The starting design is a 69-residue helical minibinder that rests mainly through its fourth helix on the target, sarcosine oxidase subunit gamma from the FCB group.

Target sequence: MTERGFTARSTTPTSMTPAYSSGQVSSRQALGPLSAVAPEGWVAQQPSSSMRVAQYGLPGPAGEATLGIFFFGPGQGGSVEANIERWFGQFKQEDGQPAQGRRWTRQVGDIEITGVDVSGTFAAGMGMGDSEPQPGYRMLGAIAVHRLGTVFFKMTGPAQTVAQWAVSFDEFLGSLQAGSVEP

Starting binder sequence: NDPKKFADLFKKYKDDDKKLVEEIKKEYIKIKKPSKKKKKILEKAKNRLDLVEFLEGWPENKEILDAIN

Here is the predicted structure of the unmutated complex.
Amino acid sequence: MTERGFTARSTTPTSMTPAYSSGQVSSRQALGPLSAVAPEGWVAQQPSSSMRVAQYGLPGPAGEATLGIFFFGPGQGGSVEANIERWFGQFKQEDGQPAQGRRWTRQVGDIEITGVDVSGTFAAGMGMGDSEPQPGYRMLGAIAVHRLGTVFFKMTGPAQTVAQWAVSFDEFLGSLQAGSVEP
Amino acid sequence: NDPKKFADLFKKYKDDDKKLVEEIKKEYIKIKKPSKKKKKILEKAKNRLDLVEFLEGWPENKEILDAIN
């Protein structure tokens, strides 16, 4: 496997330049017991309920994607495995079979992240109300576990739009920190 | 006081999502008397995240969401 397609050249011709963090500080957002830096282009929205600690709109020509971020208190929200299984179950393939996707893990400091990347027809979303199933949808989900609590991330939308913001989602997760945070 | 009843259930079962889901479904159906379609969707909920998303999907649930805090 070559890294020619890797934009290592684009991932930061200067990724090892700490001075940028000091001279280009973006606001760090509180996410329950964690915090992260919202990427450029994400549009903060009024959360749909007090159970969402943050919500972002992610524009794209194929339609908007939405990132919802949830925290239910320490030790709440169910197991990582149960939520992953539930999220996969919200998607179906064209033949009606359960969607297939990718599952991954990542460590950021002392935060353990389990993520999913699933595509298909988004058919069983609880928050859809009377909406029809949505073909061509993708979810990037993540569950960040820390001793201070667990935070849930769900980015859902048209697959083309989700693809546009996937790198920024990875960067967002990479910026996670636990403990005190600036408002 | 309907919103308070739901908020009390969320507090009472803060450590037991399975029991919370069972009790919220029962109380919601009893008090709100949802349509067949909405009831079918609610019956699919399996955890706290599902319950919150269900409530968010219908504007008439705003008072419940506000009360849960």

Every structure and outcome here is computed, and none has been confirmed by experiment.

The binder's Leu49 nestles against the target's Phe70, Phe72 and Trp87. Along the same helix, Asp50, Glu53 and Glu56 form salt bridges with target Arg86, Lys154 and Arg52, respectively. Binder Lys37, Ile41, Phe54 and Trp58 meet a target loop running from Met126 to Asp130. Each step makes substitutions in the incumbent, the best binder so far.

Problem: If I introduce D17K+L49V, does predicted binding go down?

Solution: Yes, it drops. Binder Asp17 starts out hydrogen-bonded to the backbone of target Gly78, and Leu49 reaches the aromatic cluster. Lysine cannot accept a hydrogen bond and valine is shorter than leucine, so either could be responsible. The variant cannot be placed reliably, leaving its contacts unknown.

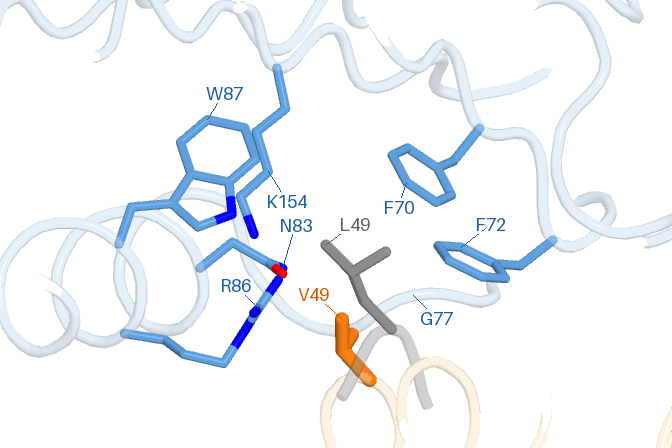
L49V beside target Phe70, Phe72 and Trp87, with the old side chain gray, the new one orange and target residues blue. Here and below, any dashes link polar atoms that lie close in one sampled model; the text follows the consensus of the predictions, so the two can differ.

Problem: Is K37E+E56D predicted to make the binder stick better?

Solution: No, modelled binding is much worse, with no dependable pose. K37E puts an acid where lysine paired with target Asp130. E56D shortens a side chain that reached target Ser48, Ser49 and Arg52. Both could break salt bridges.

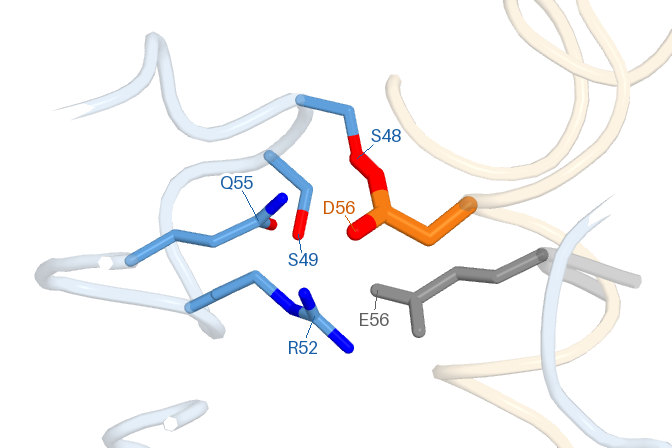
E56D with target Ser48, Ser49, Arg52 and Gln55.

Problem: Should I prioritize K44V+E56D when choosing binders to make?

Solution: No, predicted binding falls steeply, and the placement is uncertain. Binder Lys44 only grazes target Arg86 and Met126 in the incumbent, so suspicion falls on the shortened acid, although E56D is not isolated.

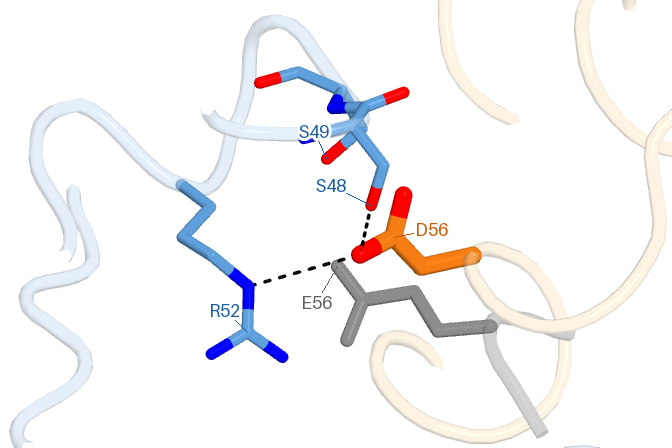
E56D near target Ser48, Ser49 and Arg52.

Problem: Where does W58N+L65N stand relative to the incumbent?

Solution: Behind it in predicted binding. The incumbent's Trp58 lies against target Gly129 and Asp130, and its Leu65 against target Ser49. Small, polar asparagines plausibly give up this packing, but there is no trustworthy pose to check.

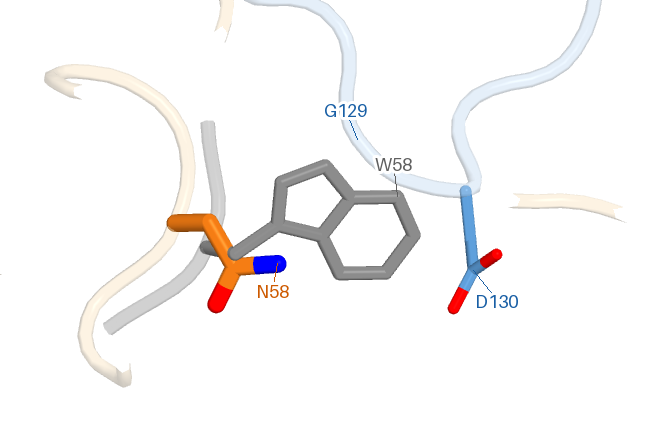
W58N laid onto the incumbent's pose, with target Gly129 and Asp130.

Problem: With I68K, would the complex be more or less stable?

Solution: About equally stable in the prediction, so the incumbent stays. Lysine touches target Met51 as isoleucine does, perhaps through its hydrocarbon stem. Elsewhere, target Asp130 trades its salt bridge with binder Lys37 for a hydrogen bond with binder Trp58.

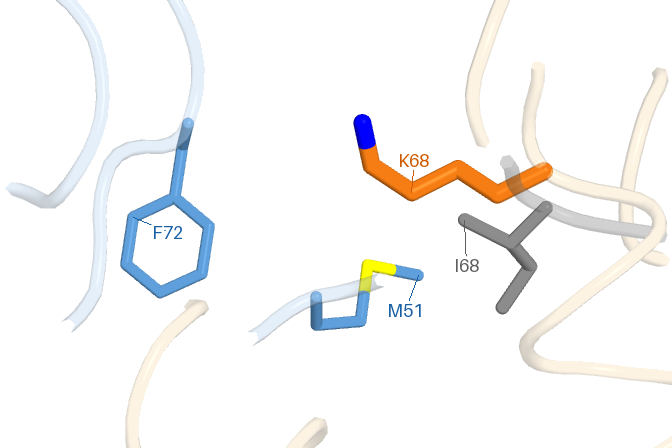
I68K with target Met51 and Phe72.

Problem: Does introducing R48P+E56D lower predicted binding?

Solution: Yes, it drops, and no clear pose emerges. Proline removes the arginine that leans on target Phe72 and hydrogen-bonds to target Gln76, while the binder's acid at 56 is again shortened. The contacts do not explain why this pair costs less than the earlier E56D pairs.

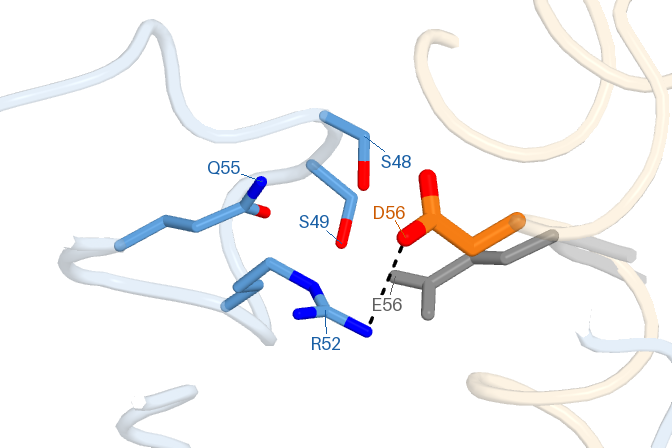
E56D alongside target Ser48, Ser49, Arg52 and Gln55.

Problem: Would you expect E56K+G57N to improve the binder's grip?

Solution: No, computed binding is far worse, and the new contacts are unresolved. Lysine would face the like charge of target Arg52 where glutamate made a salt bridge. Asparagine may also crowd target Gly127 and Gly129, which binder Gly57 just brushes.

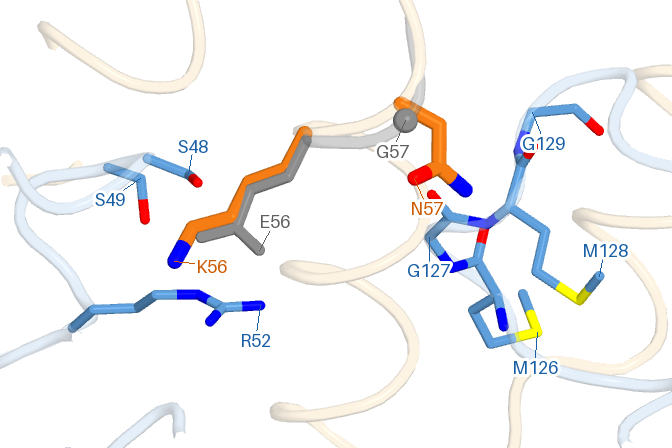
E56K+G57N laid onto the incumbent's pose, with target Ser49, Arg52, Gly127 and Gly129.

Problem: Does V52M+E53D deserve priority?

Solution: No, expected binding falls sharply. The incumbent's Val52 meets target Met51, while its Glu53 touches target Met126 and pairs with target Lys154. Methionine may be too long or aspartate too short, and the variant has no reliable pose to distinguish them.

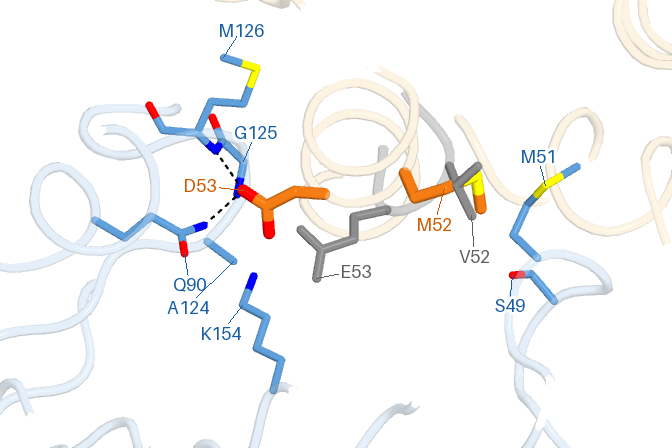
V52M+E53D with target Met51, Met126 and Lys154.

Problem: How does K37G+K44E compare with the incumbent?

Solution: It is far behind in modelled binding, with no settled placement. Glycine removes the salt bridge to target Asp130 and may loosen the binder's third helix. K44E reverses a charge on that helix near target Arg86 and Met126, and may contribute too.

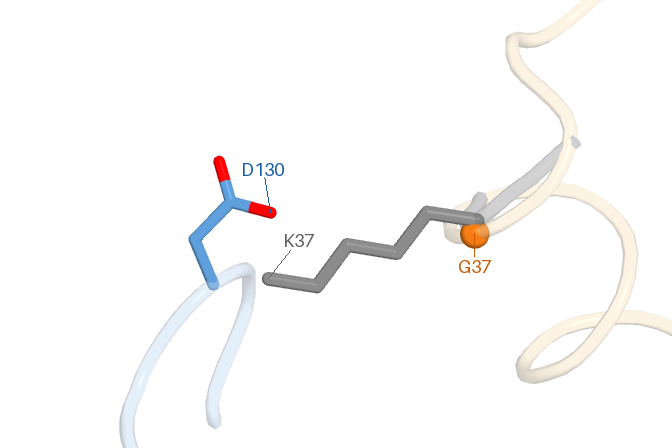
K37G laid onto the incumbent's pose, with target Asp130.

Problem: If W58F went into the binder, would the complex gain or lose stability?

Solution: It is predicted to be much more stable, and this variant becomes the incumbent. Tryptophan lay against target Gly129 and Asp130, whereas phenylalanine only skims target Met126. Binder Lys37 also loses its salt bridge, and binder Leu49 its contact with target Trp87. A smaller ring may be easier to accommodate, but the contacts do not explain the gain.

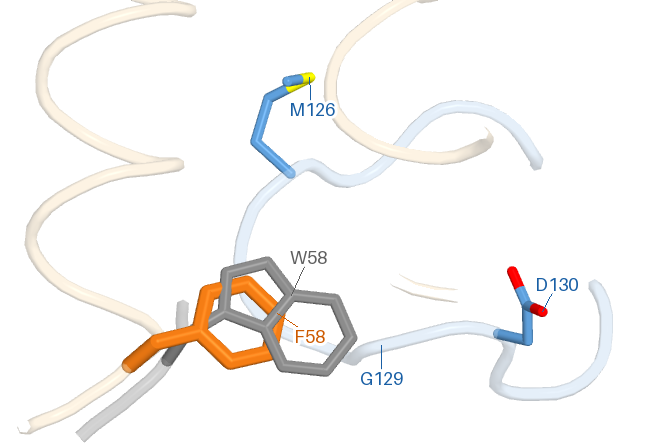
W58F with target Met126, Gly129 and Asp130.

Problem: If I now add I41N+F58Y, does predicted binding go down?

Solution: No, it goes up, and both substitutions are carried forward. Binder position 41 exchanges packing against target Met126 for a hydrogen bond to the backbone of target Gly129. Tyrosine lies against target Gly129 and Asp130 and hydrogen-bonds to the latter. Elsewhere, binder Glu53 gains contact with target Phe70, and binder Asp17 loses its backbone partner. Polar groups seem to suit this glycine-rich loop, though neither substitution can be credited alone.

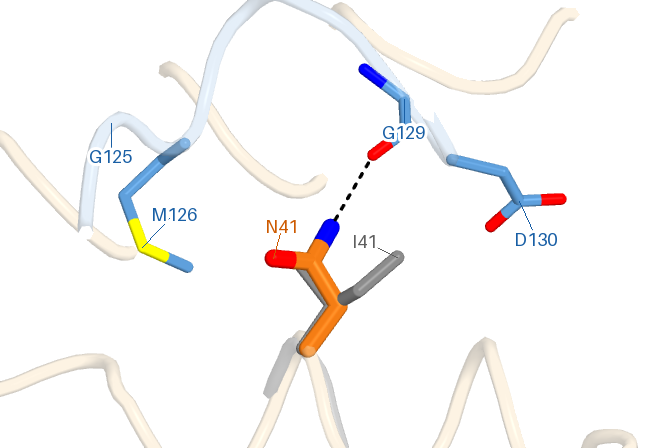
I41N with target Gly125, Met126, Gly129 and Asp130.

Problem: In your view, does N47L help the binder stick?

Solution: No, predicted binding stays roughly where it was, and the incumbent keeps Asn47. Leucine replaces a hydrogen bond to target Asn83 with packing against target Ala82 and Asn83. This exchange and several shifts elsewhere appear to cancel out.

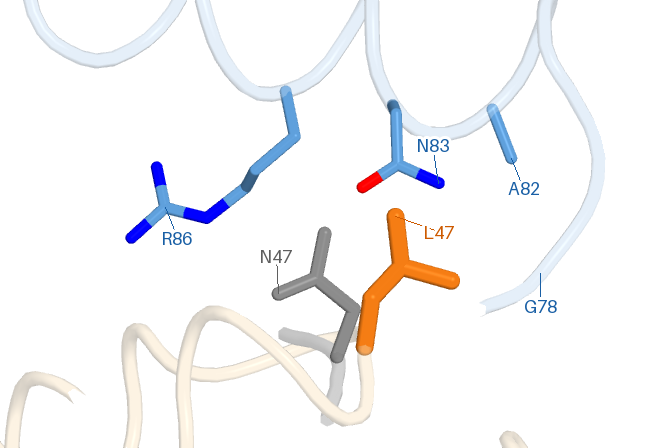
N47L with target Gly78, Ala82, Asn83 and Arg86.

Problem: Should D50S+Y58E be among the first binders I make?

Solution: No, predicted binding falls a long way. Serine still touches target Arg86 but loses aspartate's salt bridge. Glutamate replaces tyrosine's packing and hydrogen bond with a negative charge close to target Asp130, which probably repels it. The binder shifts, and its Asn41 lets go of target Gly129.

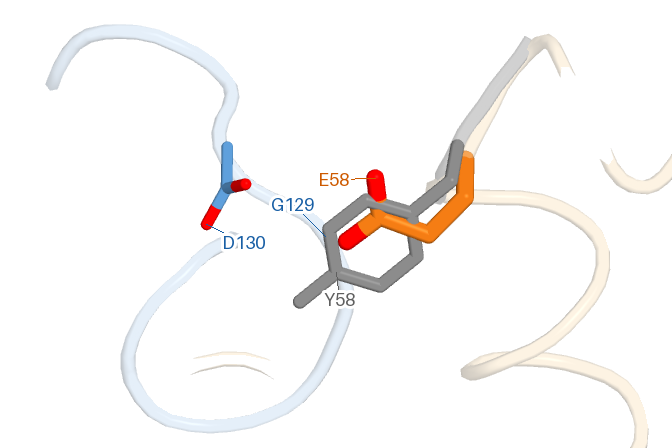
Y58E with target Gly129 and Asp130, the old binder laid onto the new pose.

Problem: Where does Y58T stand against the incumbent?

Solution: Far behind in computed binding. Threonine loses tyrosine's contacts with target Gly129 and Asp130 and scarcely reaches target Met128. Binder Glu53 also parts from target Arg52 and Phe70. A hydroxyl on a short side chain apparently cannot stand in for the ring.

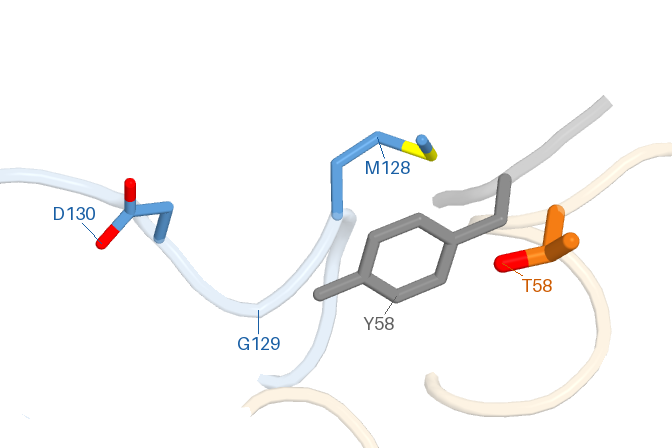
Y58T with target Met128, Gly129 and Asp130.

Problem: Would E53D alone leave the complex more or less stable?

Solution: Much less stable, by prediction. The incumbent's Glu53 bridges target Arg52 and Lys154 while touching target Phe70 and Met126. Aspartate retains only the Lys154 and Met126 contacts, and binder Asn41 loses its hydrogen bond. Since charge is unchanged, reach is the likely cause, which also fits V52M+E53D.

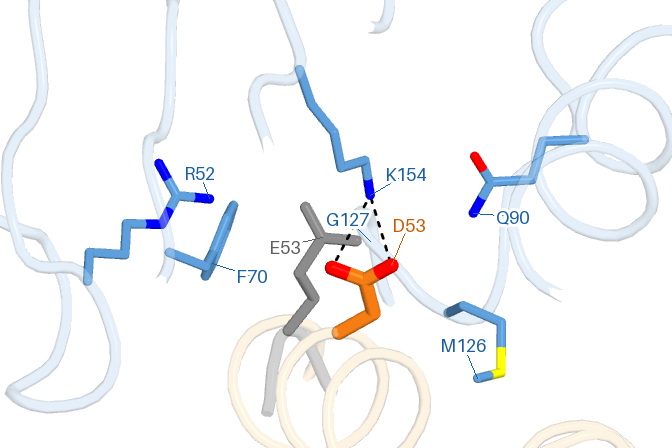
E53D with target Arg52, Phe70, Met126 and Lys154.

The best design overall carries I41N+W58Y relative to the start. It has a confidently modelled interface and is predicted to bind far better.

Final binder sequence: NDPKKFADLFKKYKDDDKKLVEEIKKEYIKIKKPSKKKKKNLEKAKNRLDLVEFLEGYPENKEILDAIN

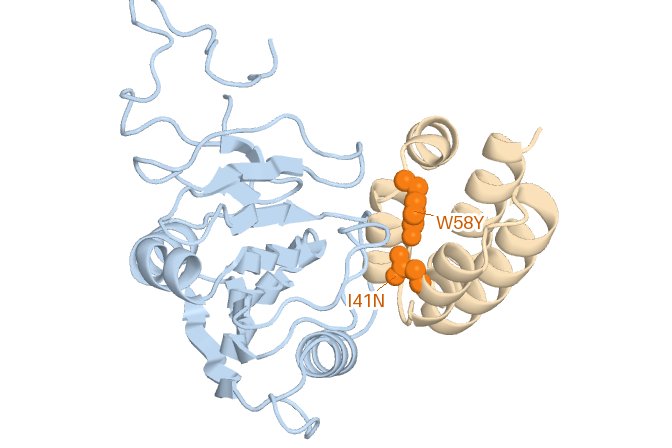
The final complex, with the target pale blue, the binder pale orange and side chains that differ from the start as orange spheres.

The predictions favor a binder helix that sets Leu49 against the target's aromatic cluster and offers Asp50, Glu53 and Glu56 to the target's Arg86, Lys154 and Arg52. The case for glutamate's full length is direct at binder position 53, while the preferences at 49, 50 and 56 rest on paired substitutions. Facing the target's Met126 to Asp130 loop, they favor a single aromatic ring at binder position 58, either phenylalanine or, better, tyrosine together with Asn41. Binder Lys37 is probably worth keeping near target Asp130, whereas binder positions 47 and 68 tolerate leucine and lysine, respectively, without gain.

The predictions argue against shortening the binder's interface glutamates or putting a small side chain at 58 and, on evidence from pairs, against placing an acid beside target Asp130 or a positive charge beside target Arg52.